# Designing an antibody Fv against a DUF1456 family protein

The target was a DUF1456 family protein from Moraxellaceae.

Target sequence: MNNNYIFQRLLATFDLSRDHELTAKVFELGGQRSEVSKSLVKAWRTHDVSSRYYKPMRDDALESFLDGLQEASKQGLITIYINEGSDD

Starting heavy (H:) and light (L:) chains, each numbered sequentially: VH: QVQLVESGGGVVQPGRSLRLSCAASGFSFSIADMHWVRQAPGKGLEWVAVMKFSGDDKDYVDSVKGRFTISRDNSKNTLYLQMNRLRAEDTAVYYCARADHVIPLNKDGGIIISIAVWGQGTTVTVSS VL: DIQMTQSPSSLSASVGDRVTITCRASQGIGNKLGWYQQKPGKAPKRLIYAVKRLQSGVPSRFSGSGSGTEFTLTISSVQPEDFVTYYCLQSRSTPWTFGGGTKVEIK

Predicted structure:
Amino acid sequence: MNNNYIFQRLLATFDLSRDHELTAKVFELGGQRSEVSKSLVKAWRTHDVSSRYYKPMRDDALESFLDGLQEASKQGLITIYINEGSDD
Amino acid sequence: QVQLVESGGGVVQPGRSLRLSCAASGFSFSIADMHWVRQAPGKGLEWVAVMKFSGDDKDYVDSVKGRFTISRDNSKNTLYLQMNRLRAEDTAVYYCARADHVIPLNKDGGIIISIAVWGQGTTVTVSS
Amino acid sequence: DIQMTQSPSSLSASVGDRVTITCRASQGIGNKLGWYQQKPGKAPKRLIYAVKRLQSGVPSRFSGSGSGTEFTLTISSVQPEDFVTYYCLQSRSTPWTFGGGTKVEIK
Repeated sequence: MNNNYIFQRLLATFDLSRDHELTAKVFELGGQRSEVSKSLVKAWRTHDVSSRYYKPMRDDALESFLDGLQEASKQGLITIYINEGSDD
Repeated sequence: QVQLVESGGGVVQPGRSLRLSCAASGFSFSIADMHWVRQAPGKGLEWVAVMKFSGDDKDYVDSVKGRFTISRDNSKNTLYLQMNRLRAEDTAVYYCARADHVIPLNKDGGIIISIAVWGQGTTVTVSS
Repeated sequence: DIQMTQSPSSLSASVGDRVTITCRASQGIGNKLGWYQQKPGKAPKRLIYAVKRLQSGVPSRFSGSGSGTEFTLTISSVQPEDFVTYYCLQSRSTPWTFGGGTKVEIK
């Protein structure tokens, strides 16, 4: 399990897989110093290391994404809820 | 603390122009979807316009298309509404509003955009 | 464009009554429905998002339900501060549209 696999799982969990622009802004909120392009997000969600599109995601980039989600939630820009399902 | 403060309202004659401003603070303005909503005296709420955080993605209610322009200046944390060729029916309190991205973790329904924060409004009166 | 038909336009209730307000969408909007409360002279505030999720700080006597095209806001035991106006809002597609509002009045 590598950071790219974890990142892909996080994007799927937060339903961000198709929202590359919001994803890039989340990195910015988390203190990512370099610009995060749509192509870089796609490269980091590519977890098959044999793919020509694979680029390894560093620990500090994954940390920036997680910090960005926390900051967006703190500012009320993202609201996360869990469907209570049948227990609702 | 999150705050939205509208300004620029006033009394103007039909056919004239006004520019409304909304000063935002307490959040990262550049990733916020911003809206204008109006309310005519004694009437209900009417959505007017949106400026999404990404690109120049804008839309308007039909009654103001071609006359109103929403814009933003992220360096000043300010949303604008340029209102041209004002009509008596544009008389209203104009609210600035911020949406949030609502994310359901159970994958039901996808991301929802919802108005979460409102300013206190600025009054525009269009009368002869 | 999606039209939102809110009913009733007004109603009278006594403190402690159960109050039900309905919005009907002209086409399916999924879960992209919110409920807003507006006190006279004040900006609206969000009560409910995503049909049934309570905004933080909103009393549990407020609840939302519905799906597809039919949506309901319920106040299980109306309190003196609840005699104000309520709006639904669809955010499925622009132009976003509010219901016409429901003024809840003391009997």

All structures and binding outcomes here were predicted by computation, and none was measured.

## CDR-L2, CDR-H2 and CDR-H3

We began with L:R53Q in CDR-L2, which gave a better predicted binder and became the parent sequence. The arginine had rested against target Y81 and formed a salt bridge with E84 (target residues carry no prefix). Glutamine, shorter and neutral, kept only the Y81 contact. The salt bridge was apparently dispensable, though the contacts did not explain the gain.

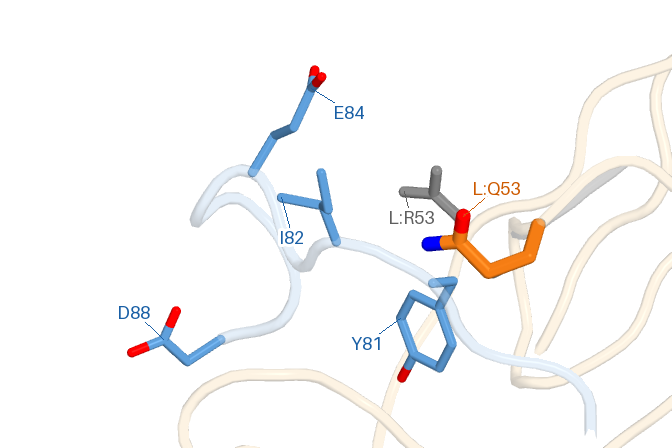
L:R53Q near target Y81 and E84, with the old side chain gray, the new one orange and target residues blue. The close-ups each come from a single predicted structure, whose polar contacts are dashed; the text goes by what most predictions agree on, which may be fewer bonds.

Round two paired H:H101I in CDR-H3 with L:K52Q in CDR-L2, and the pair came out behind in the prediction. Like histidine, isoleucine touched L22 and made backbone hydrogen bonds with L77 and T79. The lysine's contact with S86 and salt bridge to D87 gave way to a hydrogen bond from glutamine to N83. Either change could have been responsible, and both were dropped.

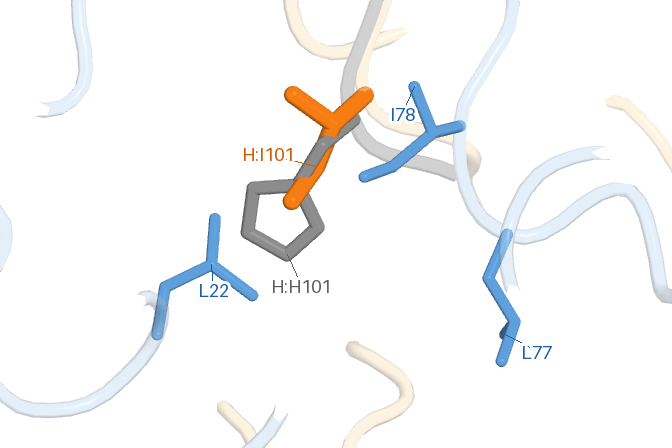
H:H101I beside target L22, L77 and I78.

Next, H:I111P in CDR-H3 made a poorer predicted binder and was set aside. Isoleucine had lain against D15 and hydrogen-bonded to it through the backbone, whereas proline only grazed it. Proline lacks an amide hydrogen and restricts the backbone, so it may have suited this stretch of loop badly.

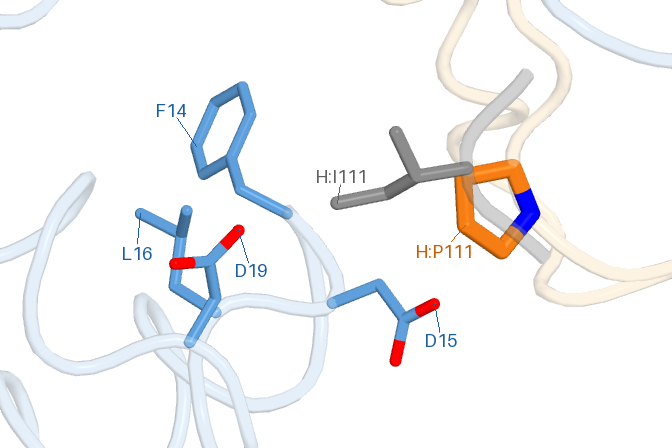
H:I111P with target F14, D15, L16 and D19.

In CDR-H2, H:F53I left the prediction about level, so the parent sequence stood. The phenylalanine ring had covered E21, L22 and K25 on a target helix, while isoleucine reached only E21 and L22. Its reach to K25 therefore seemed to matter little.

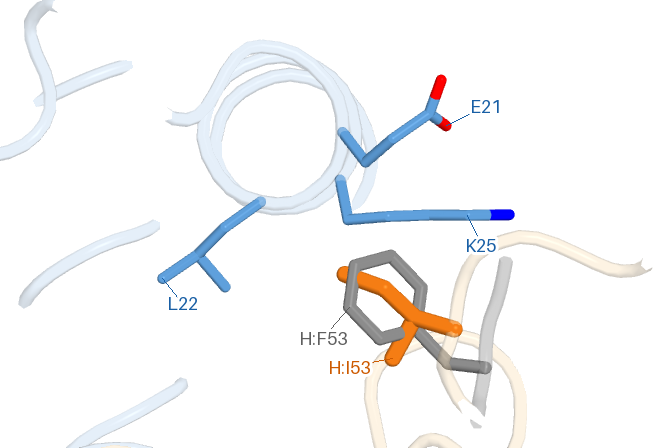
H:F53I facing target E21, L22 and K25.

Round five, L:K52R, also made little difference to the prediction and was not kept. Arginine preserved the positive charge and the salt bridge to D87 but lost the contact with S86. Either basic side chain appeared acceptable beside the target's acidic tail.

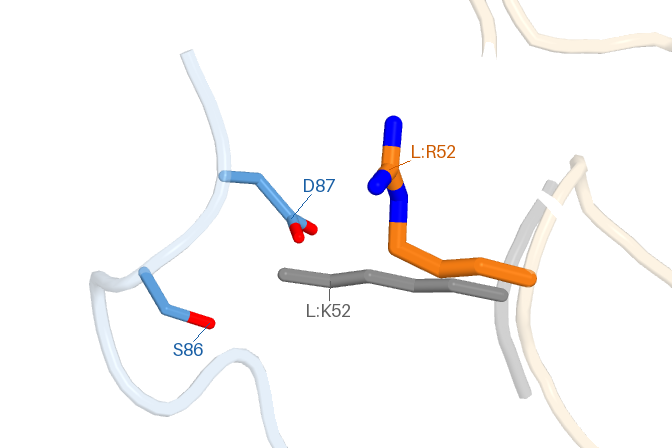
L:K52R next to target S86 and D87.

## CDR-H1 and CDR-H3 around the target's helices

With H:I31F in CDR-H1, the design came out far ahead in the prediction and became the parent sequence. Isoleucine had touched K25, L29 and L77. Phenylalanine kept those neighbours and also reached L22, V26, A72 and I78, a largely hydrophobic patch where the target's helices met a strand. The larger ring probably filled space that isoleucine had left open, burying more nonpolar surface. Nearby, H:S30 gained hydrogen bonds to K25 and H:F27 met L77, although H:S28 lost its side-chain bond to Q75.

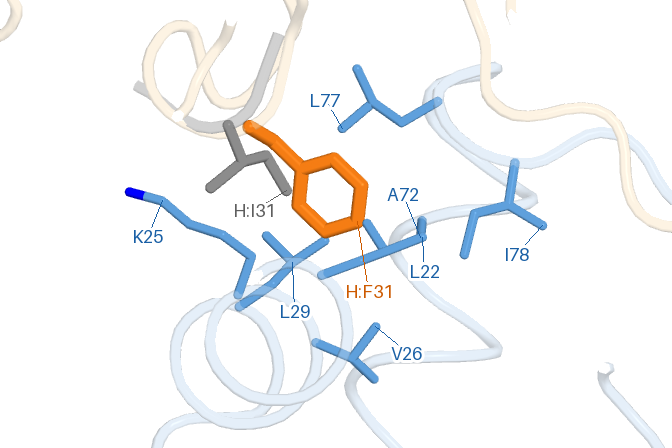
H:I31F among target L22, K25, V26, L29, A72, L77 and I78.

Round seven combined H:S30R in CDR-H1 with H:D108N in CDR-H3 and yielded a poorer predicted binder, so neither stayed. Arginine traded serine's hydrogen bonds to K25 for a salt bridge with E28. Meanwhile H:F27 came away from Q75 and L77, and H:F31 from L22. Position H:108 hardly met D15 in either form. That made a disturbed CDR-H1 the likelier cause, though the changes were not tested apart.

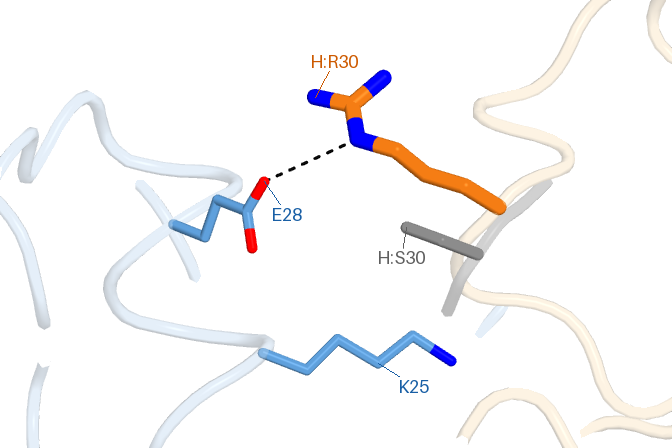
H:S30R with target K25 and E28.

H:G109E in CDR-H3 finished roughly even in the prediction and was not adopted. Glycine had only brushed D15. The glutamate's backbone formed a hydrogen bond with it, and neighbouring H:D108 gained a salt bridge to R18. However, H:F27 lost L77 and L:N31 lost a hydrogen bond to Y81, so gains and losses may have cancelled.

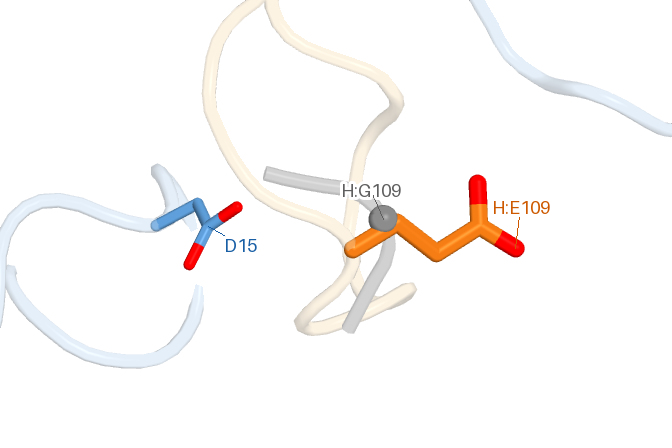
H:G109E beside target D15.

Then came H:H101Y, which fell behind the parent sequence in the prediction and was discarded. Tyrosine retained the L22 contact and the backbone bonds to L77 and T79. The differences lay in CDR-H1, where H:S28 regained a bond to Q75, but H:S30 lost one to K25 and H:F27 left L77. The bigger ring might have nudged that loop, though the evidence was indirect.

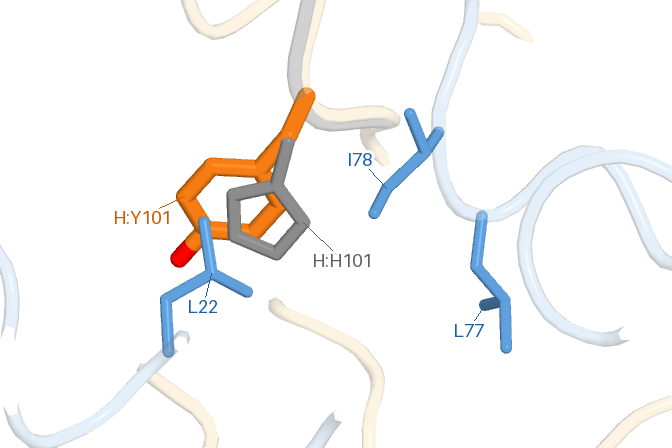
H:H101Y near target L22, L77 and I78.

In round ten, H:S28T was about as good a predicted binder as the parent sequence, which was retained. Threonine kept serine's backbone bond to Q75, added a side-chain bond there and, being a methyl group larger, touched L29. Those additions may have been offset as H:F27 lost L77 and H:S30 lost a bond to K25.

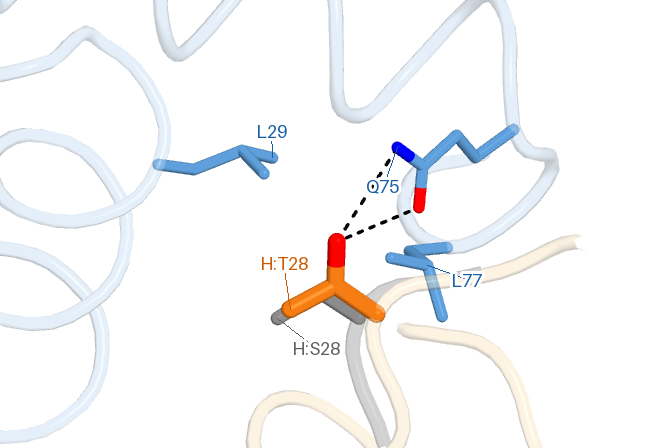
H:S28T with target L29, Q75 and L77.

H:S30F together with H:G110K in CDR-H3 came out far behind in the prediction, and neither was carried forward. Phenylalanine lay across K25, E28 and L29 but gave up serine's hydrogen bonds to K25. Lysine lost the backbone bond that glycine had made with D15, perhaps because the loop needed glycine's flexibility. Both sites lost hydrogen bonds, so the cost could not be assigned to either alone.

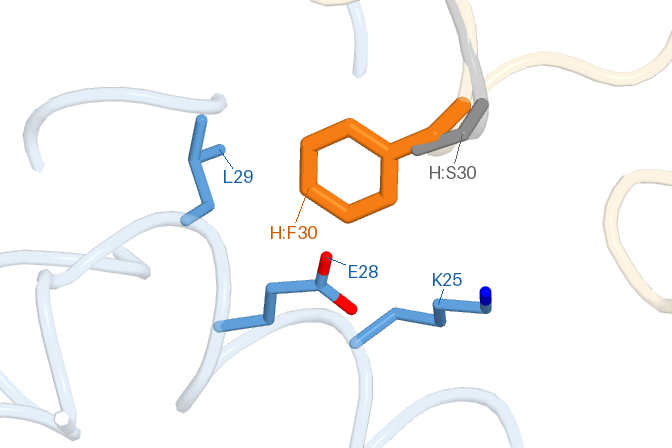
H:S30F alongside target K25, E28 and L29.

Round twelve tried H:H101V, a poorer predicted binder that left the parent sequence in place. Valine held the same L22 contact and backbone bonds as histidine, so the contacts offered no explanation. Since both a larger aromatic and a smaller branched residue had fallen short on their own, histidine's particular shape or polarity may have mattered.

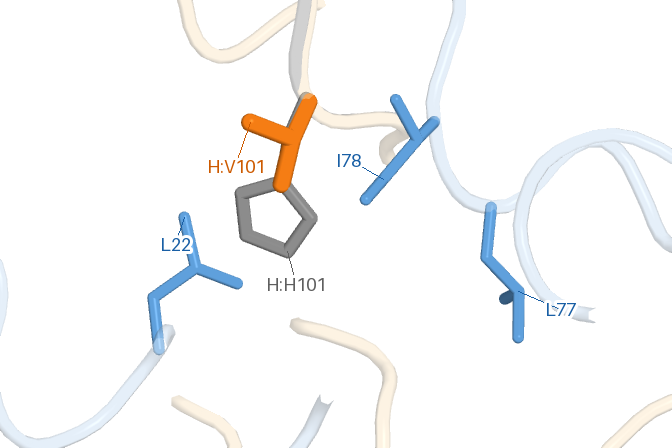
H:H101V against target L22, L77 and I78.

## Along the target's strand, from I82 to Q75

The CDR-H3 pair H:P104H and H:N106G came out ahead in the prediction, and both entered the parent sequence. Proline had touched Y81, while histidine reached I82 as well. Glycine preserved the backbone hydrogen bond that asparagine had made with T13, and L:K52 picked up a contact with G85. The wider contact or a more flexible backbone could have helped the loop settle along the strand, but neither change was tested alone.

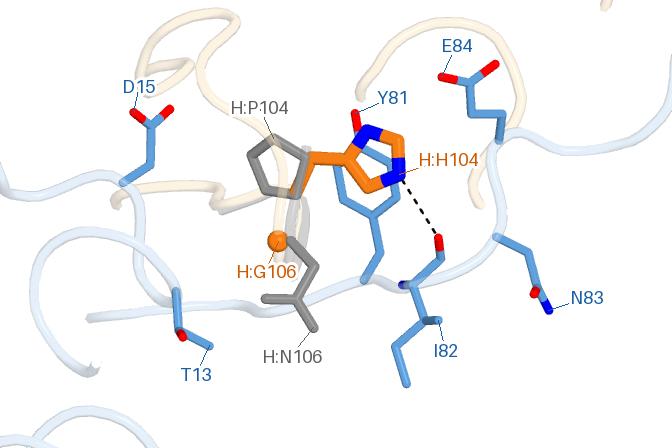
H:P104H and H:N106G with target T13, Y81, I82 and N83.

Back in CDR-H1, H:F27P produced a far poorer predicted binder and was rejected. Proline still touched Q75, as phenylalanine had. Further along the loop, though, H:S30 lost a bond to K25, and H:F31 lost L22 and V26 while gaining E28. This suggested that H:F27 supported the loop shape that seated H:F31 in its hydrophobic patch.

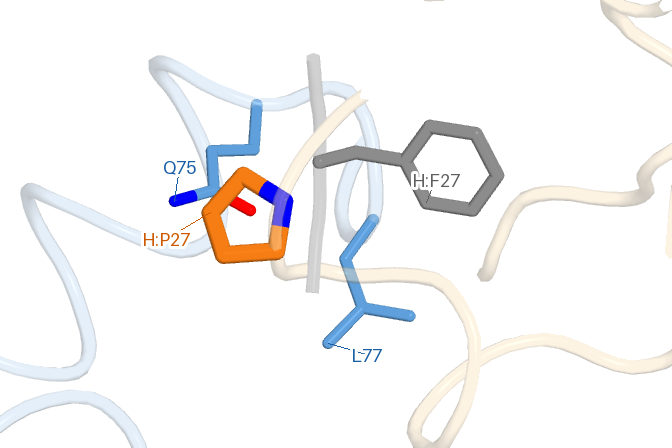
H:F27P beside target Q75 and L77.

Round fifteen changed CDR-H3 with H:R98K and H:I111T, and the design landed far behind in the prediction. Arginine had hydrogen-bonded to the backbone of Q75 and G76 while leaning on L77. Lysine, with the same charge but no broad guanidinium group, kept only the G76 bond. Position H:111 skimmed the target both before and after. Elsewhere, H:F27 lost Q75, H:F31 lost I78, and H:D108 came close to the like-charged D15. The share of each change was uncertain, and both were dropped.

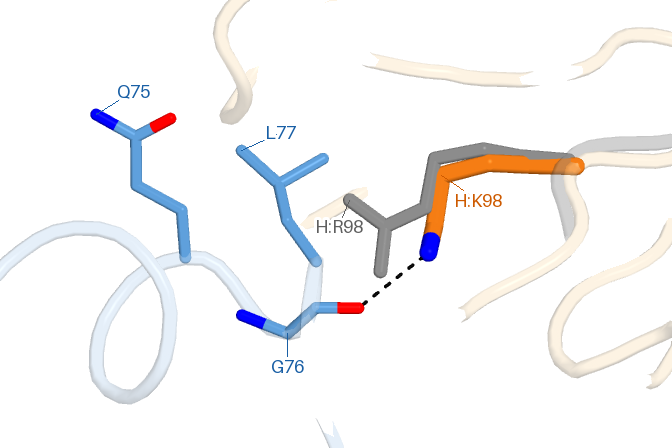
H:R98K near target Q75, G76 and L77.

On its own, H:R98T gave a poorer predicted binder and was not kept. The short threonine made no consistent contact with the target, giving up arginine's hold on Q75, G76 and L77, and H:F27 again left Q75. Arginine's reach and its ability to bridge backbone carbonyls therefore appeared useful here.

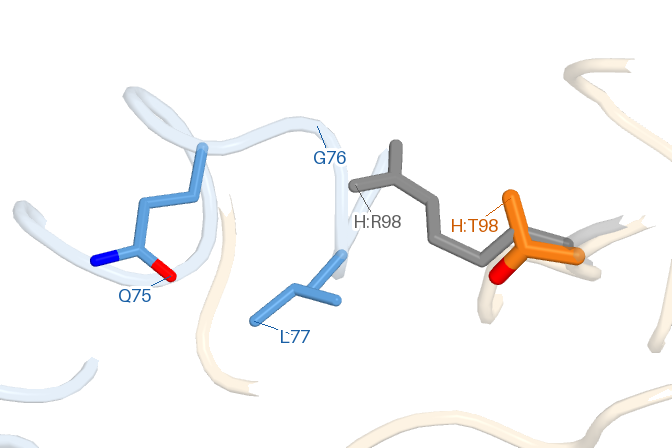
H:R98T with target Q75, G76 and L77.

## The whole interface

The best design carried L:R53Q, H:I31F, H:P104H and H:N106G. It was a far better predicted binder than the starting Fv, and its interface was modelled with confidence.

Final sequence: VH: QVQLVESGGGVVQPGRSLRLSCAASGFSFSFADMHWVRQAPGKGLEWVAVMKFSGDDKDYVDSVKGRFTISRDNSKNTLYLQMNRLRAEDTAVYYCARADHVIHLGKDGGIIISIAVWGQGTTVTVSS VL: DIQMTQSPSSLSASVGDRVTITCRASQGIGNKLGWYQQKPGKAPKRLIYAVKQLQSGVPSRFSGSGSGTEFTLTISSVQPEDFVTYYCLQSRSTPWTFGGGTKVEIK

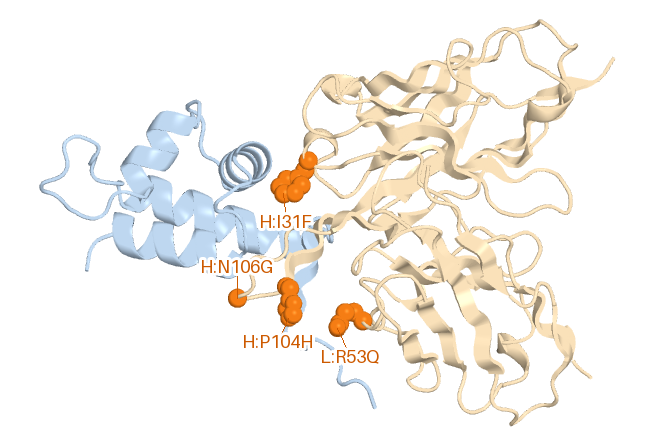
The final complex, with the target pale blue, the binder pale orange and side chains that differ from the start as orange spheres.

So what did this target want from a binder? Above all, the predictions favored a large hydrophobic ring at H:31, set among L22, V26, L29, A72, L77 and I78. Around it, they favored keeping phenylalanine at H:27 and a small hydroxyl side chain at H:28. Serine at H:30, bonded to K25, also looked worth keeping, although its bulky replacements were tested only alongside other changes.

In CDR-H3, the modelled interface rested on backbone pairing from H:H101, H:I103 and H:L105 to target L77, T79 and Y81, with the hydrophobic side chains of H:I103 and H:L105, never varied, against F14. The predictions favored arginine at H:98, histidine at H:101, and histidine at H:104 together with glycine at H:106. At the edges, they preferred glutamine to arginine at L:53, and accepted lysine or arginine at L:52 and phenylalanine or isoleucine at H:53.

They argued against proline at H:27 or H:111, against shortening H:R98, and against swapping H:H101 for tyrosine or valine. Nor did they reward added salt bridges, as neither the one to E28 nor the one to R18 came with a better predicted binder.